# Reshaping a minibinder against a bacterial phosphatase domain

The surface covered by this binder was mostly loop: a stretch carrying proline, arginine and glycine, a pair of histidines, and several acidic side chains. It belonged to a tyrosine-specific protein phosphatase domain-containing protein from Alphaproteobacteria. The 65-residue minibinder lay on it mainly through helix 1, with further contacts from helix 2.

Target sequence: MGFPDESDASSVRAICARPGGGRVITMGFPGLDTDPRGRAWLNPERLEATLDVAVTAGLRLLLILAQADELPEGAVAYVREASRARRVRALALPIQDYSVPGASFLRAWRRLAPLRQRIFADGQAVGVCCHHGAGRSGVVAAMHLIEAGVEPAAAVSALRAQFAETVENKLQYQWLERYPELLASA

Starting binder: MSNLSPAERRKRAELKILGHLMWRVRFQHKLVFGEPPSEEEIDEAQAILRAAIAAYFDRKEAENA

Backbone model:
């Protein structure tokens, strides 16, 4: 295991084909950078590089999972503007860091199902980002694959093959193992 | 970009890792203790983490020598 190359401007982590069409993309928050004291800021060149990689892979909808208090002031609005310039819809659907989707997230998730399905039917992509692109992004990316019939372990494995940090903790993994049951009872 | 010397690549890697870890310290400290760390606590954490990161790369370089 090696550390990321500092020259890599894009924070796209995984691009996974979805059974039945389309792709799911995980990424760290586009343009998010940190200094050695741990303060965060938004780098415009890295933001554009990330979105351009994702658009080349077919990105049309970006779900922003990071909470506003994790991000520099105005970062969500800036990413929404840069997405809009690329004809990508960006929606904030925050999930608490280190956690799993809650009831309010799942309600919004279900309301967005027709939009997500239309994107996949067109052979295009839905992207997800949190702070790092690993934990919450991994969970929501895996949900897309599981809804398409992929077993939870296989979904996580496919994402981890591209970004080993995908799905950061046991709570998130165990939640994904139960997600098929949640789908059956809905 | 790939023109950087090994020492320059290592320096960049150490600073990047340090920044990511220090962000985690700030965020998790707030969750654990209800408030962000003081700048003195940040100085302490940074010194510890910087030393640990350097030790890792020192060992890997010694193994590859």
């Amino acid at each position: 295991m090696g550390f990321p190359d500092e020259s890599d401007a894009s924070s796209v982590r995984a691009i996974c084909a979805r059974p039945g069409g389309g792709r799911v993309i995980t990424m760290g928050f586009p343009g998010l950078d940190t200094d050695p004291r741990g303060r965060a800021w938004l780098n415009p060149e890295r933001l554009e590089a990330t979105l351009d990689v994702a658009v080349t892979a077919g990105l049309r909808l970006l779900l922003i999972l990071a909470q506003a208090d994790e991000l520099p002031e105005g970062a969500v609005a800036y990413v929404r503007e840069a997405s809009r310039a690329r004809r990508v819809r960006a929606l904030a659907l925050p999930i608490q860091d280190y956690s799993v989707p809650g009831a309010s997230f799942l309600r919004a998730w279900r309301r967005l199902a027709p939009l997500r399905q239309r994107i996949f039917a067109d052979g295009q992509a839905v992207g997800v980002c949190c702070h790092h692109g690993a934990g919450r992004s991994g969970v929501v990316a895996a949900m897309h694959l599981i809804e398409a019939g992929v077993e939870p372990a296989a979904a996580v494995s496919a994402l981890r093959a591209q970004f080993a940090e995908t799905v950061e903790n046991k709570l998130q993994y165990q939640w994904l193992e139960r997600y098929p049951e949640l789908l059956a009872s809905a | 970009m790939s023109n950087l010397s090994p020492a320059e690549r290592r320096k960049r890697a150490e600073l990047k890792i340090l920044g990511h870890l220090m962000w985690r310290v700030r965020f998790q400290h707030k969750l654990v203790f209800g408030e962000p760390p003081s700048e003195e606590e940040i100085d302490e954490a940074q010194a510890i983490l910087r030393a640990a990161i350097a030790a890792y790369f020192d060992r890997k370089e010694a193994e590859n020598a």

All structures and outcomes here were computed, and none was measured. Each step was compared with the baseline, the best design up to that point. Residues belong to the binder unless assigned to the target.

## Step 1: P6R+H20R

Both swaps lay in helix 1, where Pro6 made no lasting contact and His20 rested against target His132, hydrogen-bonding to it. Under P6R+H20R, predicted affinity moved upward, and the pair entered the baseline.

Arg20 kept both interactions and added a salt bridge to target Glu165, while Trp23 traded target Thr34 for Asp97. Arg6 found no steady partner, so the longer, positive side chain at 20 seemed the likelier contributor, though it was not tested alone.

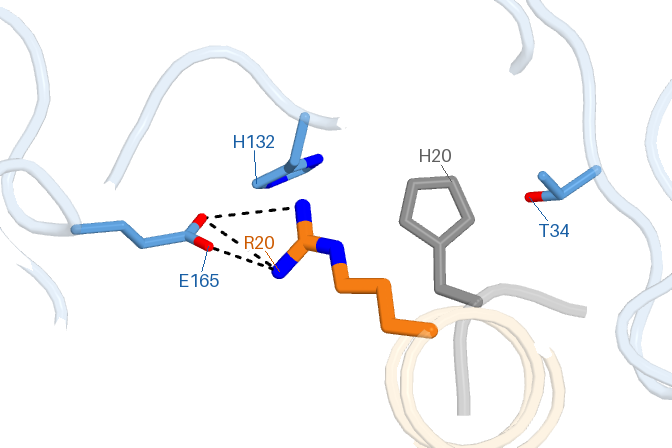
H20R, with the old side chain gray, the new one orange, and target Thr34, His132 and Glu165 blue. Here and below, any dashes link polar atoms that lie close in one sampled model; the discussion ignores those that don't recur across predictions.

## Step 2: R12K+K30E+I42V

Arg12 hydrogen-bonded to the backbone of target Pro4, Lys30 grazed target Asp69, and Ile42 in helix 2 leaned on target Arg37. When these swaps were applied, predicted binding went down, and they were dropped.

The variant could not be placed reliably. A glutamate near target Asp69 may have been repelled, and the shorter lysine and valine may have lost their reach.

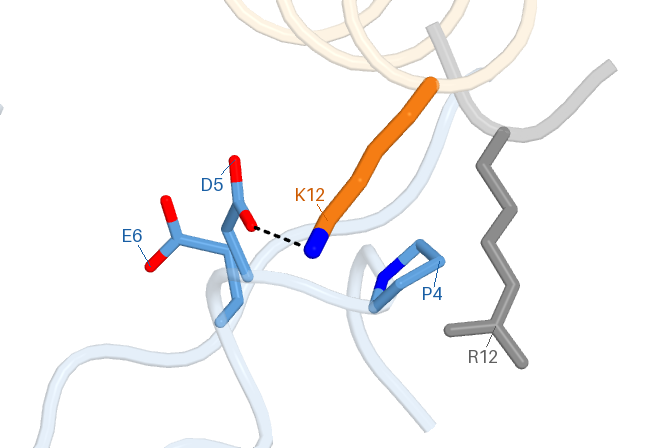
R12K beside target Pro4, Asp5 and Glu6.

## Step 3: G19E+Q28K+D43W

Gly19 lay just against target Asp35, Pro36 and Gly38, Gln28 brushed target Asp97, and Asp43 formed a salt bridge with target Arg37. The variant showed far poorer predicted binding and was discarded.

No dependable pose emerged. Plausibly, glutamate crowded a loop that was already partly acidic, while tryptophan could not replace the ion pair.

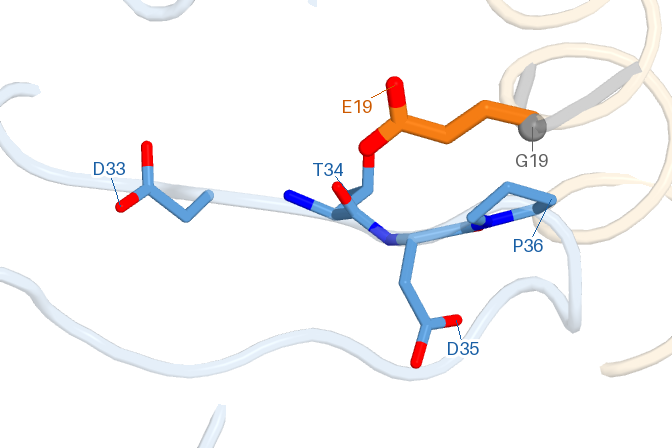
G19E, laid onto the earlier design's pose, near target Asp33, Thr34, Asp35 and Pro36.

## Step 4: R20E+F27Q

Arg20 engaged target His132 and Glu165, while Phe27 covered target Asp69, Glu70 and Asp97. The variant's affinity was estimated to be close to that of the baseline, which was retained.

Glu20 only skimmed target Thr34 and His132, Gln27 had no stable partner, and Leu15 and Met22 came off target Pro36. Trp23 returned from target Asp97 to Thr34. The contacts did not explain why so many losses cost so little.

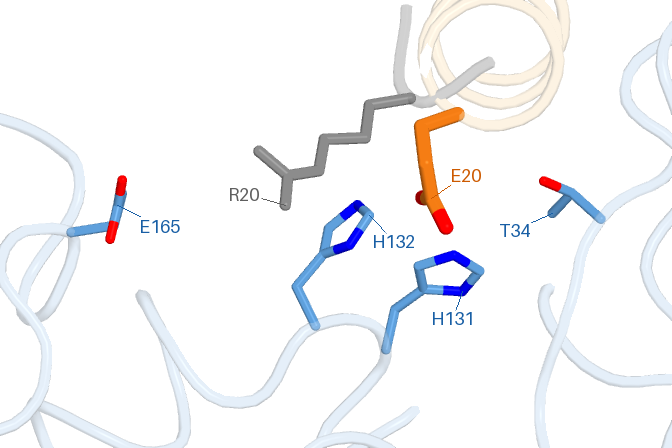
R20E among target Thr34, His131, His132 and Glu165.

## Step 5: L18W+F27Y

Leu18 sat against target Pro36, and Phe27, farther along helix 1, lay over the acidic patch around target Glu70. With both swaps, the complex was predicted to be more stable, and this became the baseline.

Tyr27 kept a ring against target Asp69 and Glu70 and hydrogen-bonded to target Gln67 and Asp69. Lys30 and Glu39 gained hydrogen bonds to target Asp69 and Arg37, respectively, while Arg20 lost its own to target His132. Trp18 hardly reached the proline, so the gain more probably came from a hydroxyl suited to the polar patch.

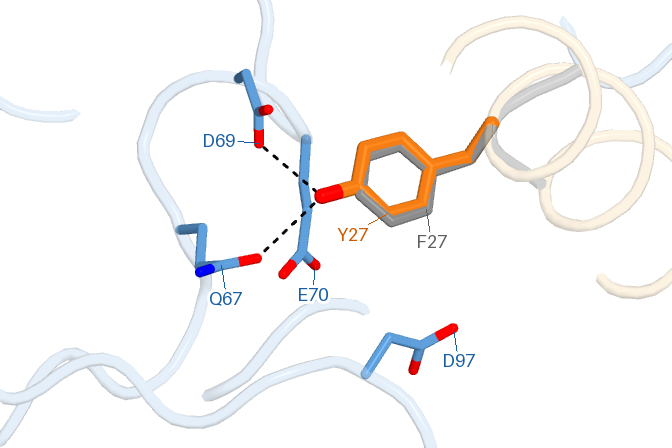
F27Y with target Gln67, Asp69, Glu70 and Asp97.

## Step 6: L15E+E40A

Leu15 rested on target Pro36, whereas Glu40 in helix 2 had no persistent contact. Under L15E+E40A, predicted affinity did not move appreciably, and the baseline stood.

Glu15 still lay against the proline, presumably through its methylene groups, which would explain why leucine was replaceable. Arg20 regained its hydrogen bond to target His132 without evident benefit.

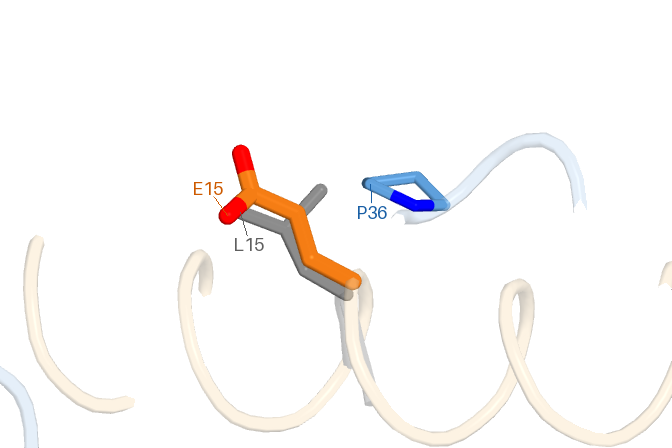
L15E next to target Pro36.

## Step 7: L15E+I17V+E44T

The same swap of Leu15, on target Pro36, now came with changes at Ile17 and Glu44, neither in steady contact with the target. With these applied, predicted binding stayed essentially flat, and the baseline was unchanged.

Again Glu15 held the proline and Arg20 recovered its hydrogen bond. The other swaps made no contacts, consistent with their apparent lack of effect.

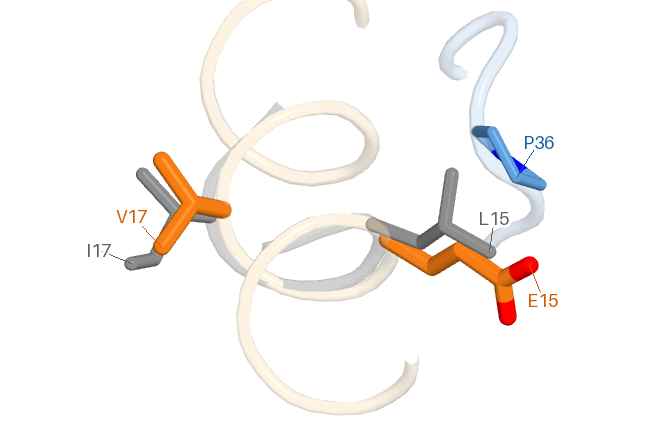
L15E and I17V, shown with target Pro36.

## Step 8: Y27H+K30R

Tyr27 hydrogen-bonded to target Gln67 and Asp69, and Lys30 to the backbone of that aspartate. The variant showed roughly unchanged computed binding and was not adopted.

His27 lay against target Glu70 only, and Arg30 scarcely met target Asp69. The hydrogen bonds vanished at little cost, which argued against their being indispensable.

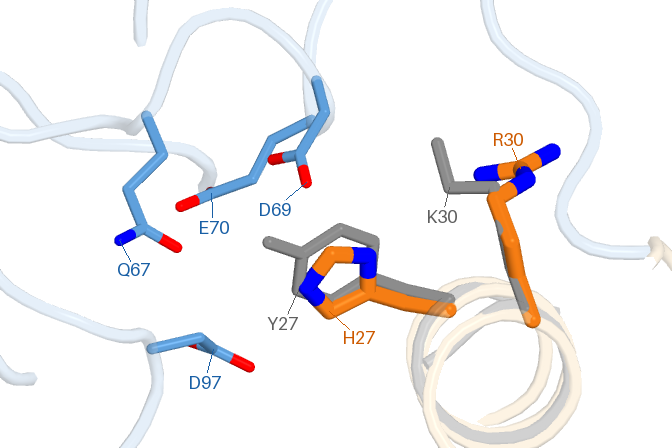
Y27H and K30R near target Gln67, Asp69, Glu70 and Asp97.

## Step 9: R24A+R26T

Arg24 formed salt bridges with target Asp97 and Glu168 and leaned on target Tyr98. Arg26 hydrogen-bonded to the backbone of target Arg37 and lay along target Gly38 and Arg39, despite the like charges. Affinity was estimated to be far lower than that of the baseline, so both arginines stayed.

The variant had no trustworthy pose. Any relief of repulsion at 26 was probably outweighed by the loss of polar contacts that short side chains could not reach.

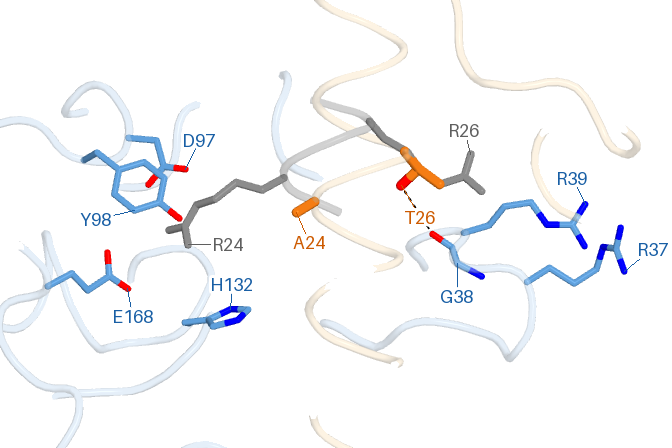
R26T and R24A with target Arg37, Gly38, Arg39, Asp97, Tyr98 and Glu168.

## Step 10: K16M+K30Y+Q46E

Lys16 lightly touched target Phe3 and Pro4, while Lys30 and Gln46 hydrogen-bonded to the target backbone at Asp69 and Pro36, respectively. With these swaps, the modelled complex was much less stable, and none was kept.

The binder shifted, and Leu15 left target Pro36. Met16 grazed target Glu165, Tyr30 rested on target Asp69, and Glu46 paired with target Arg37. Glutamate cannot donate glutamine's hydrogen bond, which may have helped unseat the binder despite the new salt bridge.

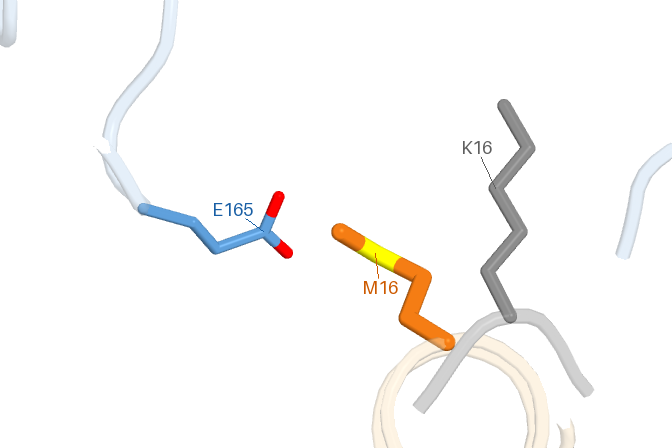
K16M near target Glu165, with the old binder laid onto the new pose.

## Step 11: I17V+W18L+E40A

Ile17 and Glu40 had no steady partners, and Trp18 made only glancing contact with target Pro36. Under these swaps, predicted affinity moved sharply upward, and all three entered the baseline.

The restored Leu18 settled on the proline, and Val17 just reached target Glu165. Tyr27 and Gln28 engaged target Asp97, and Phe57 met target Phe3, although Lys30 and Glu39 lost the hydrogen bonds gained in step 5. I17V and E40A had each appeared in neutral variants, so leucine's better fit, or the combination, may have reseated the helices.

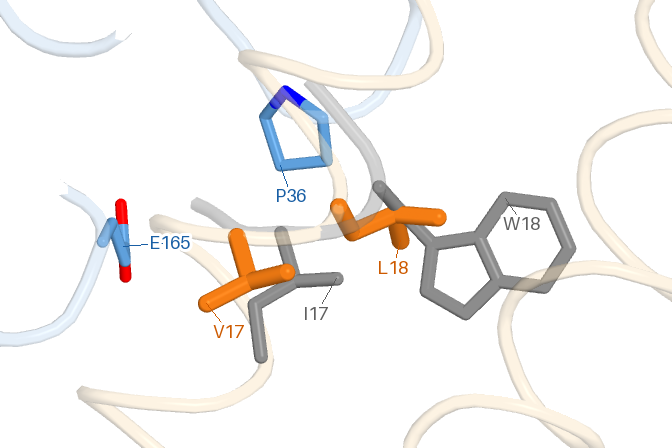
W18L and I17V with target Pro36 and Glu165.

## Step 12: G19L+F57I

Gly19 skimmed the target loop around Pro36, and Phe57 in helix 2 lay against target Phe3. When G19L+F57I was applied, predicted binding went down, leaving the baseline in place.

Leu19 contacted target Phe3, Asp35 and Pro36, but Leu15 and Leu18 lost that proline, Lys16 lost a salt bridge to target Asp8, and Ile57 found no partner. Despite some gains elsewhere, bulk at 19 seemed to displace useful packing.

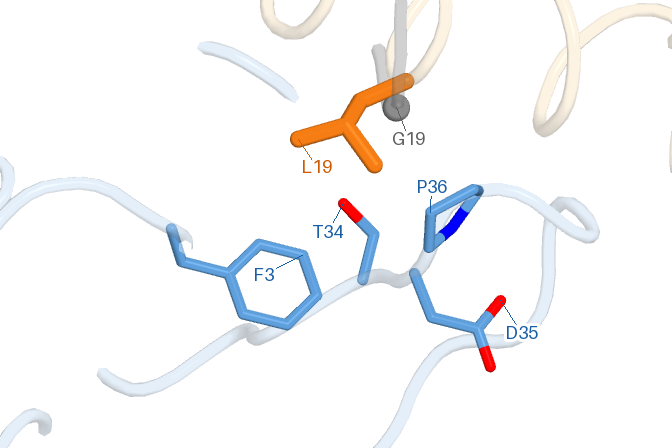
G19L against target Phe3, Thr34, Asp35 and Pro36.

## Step 13: R24F+R26E+Y27R

Arg24 bridged target Asp97 and Glu168, Arg26 held the backbone of target Arg37, and Tyr27 covered the acidic patch. The variant showed far poorer predicted binding and was set aside.

It could not be positioned with confidence. The new charges looked complementary to their surroundings, but probably could not repay the lost salt bridges, backbone hydrogen bond and ring packing.

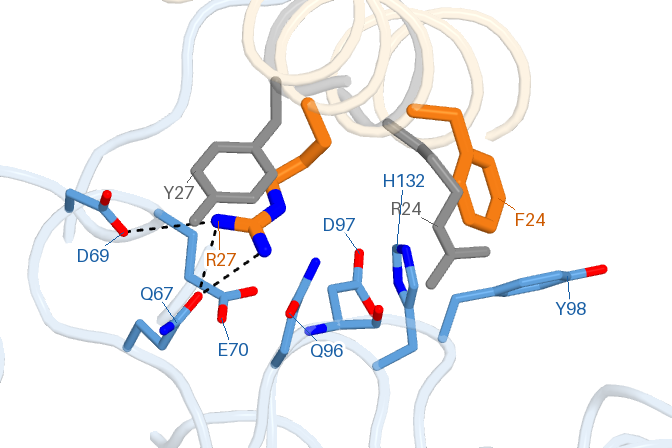
Y27R and R24F with target Gln67, Asp69, Glu70, Asp97 and Tyr98.

## Step 14: R20K+D43G

Arg20 contacted target His132 and Glu165, and Asp43 paired with target Arg37. The variant's affinity was estimated to be far below that of the baseline, which stood.

Lys20 merely brushed target Thr34, Gly43 lost the salt bridge, and Leu18 and Met22 slipped off target Pro36. Since even glutamate had been tolerated at 20, suspicion fell more on glycine, which also tends to destabilize helices.

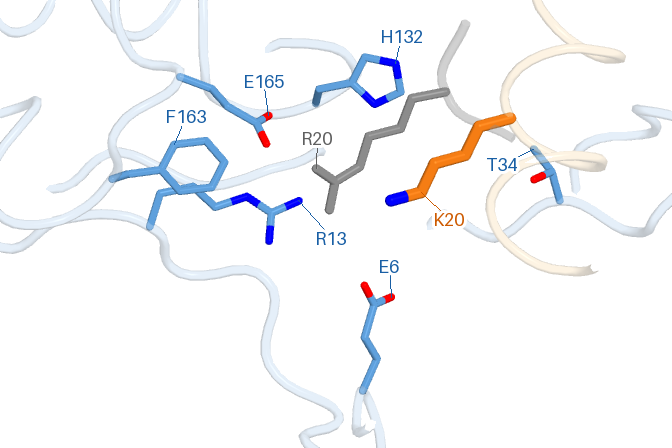
R20K with target Glu6, Thr34, His132, Phe163 and Glu165.

## Step 15: E8D+R24M+F57L

Glu8 had no regular contact, Arg24 engaged target Asp97, Tyr98 and Glu168, and Phe57 touched target Phe3. With these swaps, the complex was expected to be much less stable, and they were rejected.

Met24 kept the tyrosine contact without the salt bridges, suggesting that packing alone was insufficient there. Asp8 and Leu57 had no steady partners, and Leu15 and Leu18 left target Pro36, so the cause may have been shared.

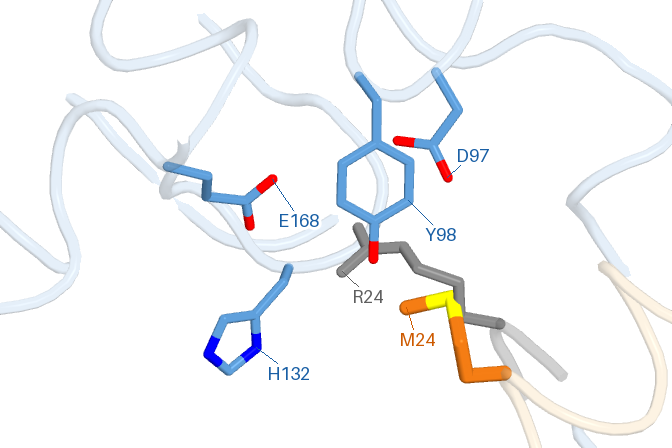
R24M beside target Asp97, Tyr98, His132 and Glu168.

## Step 16: L15I+W23Y+R24L

Leu15 lay on target Pro36, Trp23 spanned target Gly38, Glu70, Asp97, His131 and His132, and Arg24 paired with target Asp97 and Glu168. Under these swaps, predicted affinity moved steeply downward, and the baseline remained.

Tyr23 retained only target Glu70 and His131, hydrogen-bonding to the former's backbone. Ile15 and Leu24 made marginal contact, and Tyr27 and Gln28 let go of target Asp97. Losing the network around that aspartate was a likely cause.

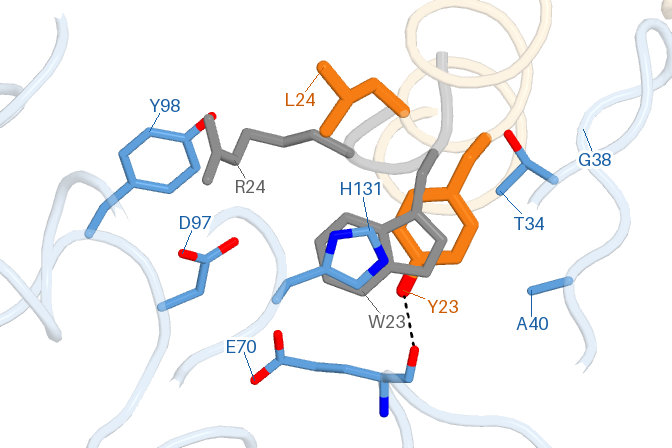
W23Y and R24L with target Gly38, Glu70, Asp97, Tyr98 and His131.

## What this target wants from a binder

The best design came from step 11 and carried P6R+I17V+H20R+F27Y+E40A. Its predicted binding was far better than the starting binder's, and its interface was modelled with confidence.

Final binder: MSNLSRAERRKRAELKVLGRLMWRVRYQHKLVFGEPPSEAEIDEAQAILRAAIAAYFDRKEAENA

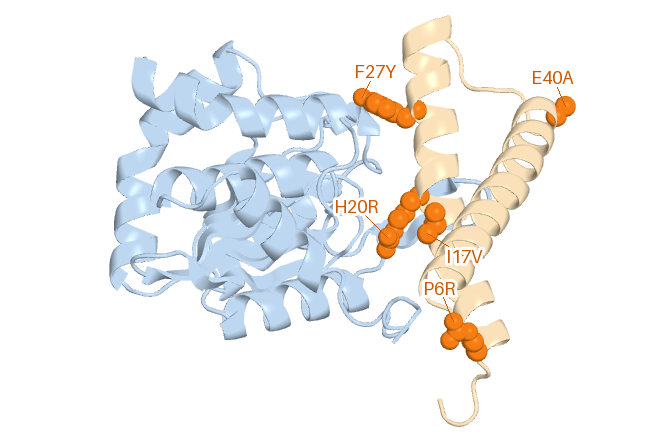
The final complex, with the target pale blue, the binder pale orange, and side chains that differ from the start as orange spheres.

Because swaps always came in groups, preferences at single positions remained inferences. The predictions most consistently favored arginine at 24, facing target Asp97 and Glu168: every variant lacking it fared far worse. Beside it they favored a broad tryptophan at 23 and a tyrosine at 27 over the acidic patch. Arginine suited position 20, although both 20 and 27 accepted some alternatives.

Around target Pro36 and Arg37, the predictions favored leucine at 18, glycine at 19, aspartate at 43, and hydrogen-bond donors to the backbone at 26 and 46. Phenylalanine at 57 suited target Phe3, while position 15 tolerated glutamate. They disfavored combinations that added bulk at 19, removed the charge at 24 or 43, or gave up those backbone hydrogen bonds for an apparently better charge match.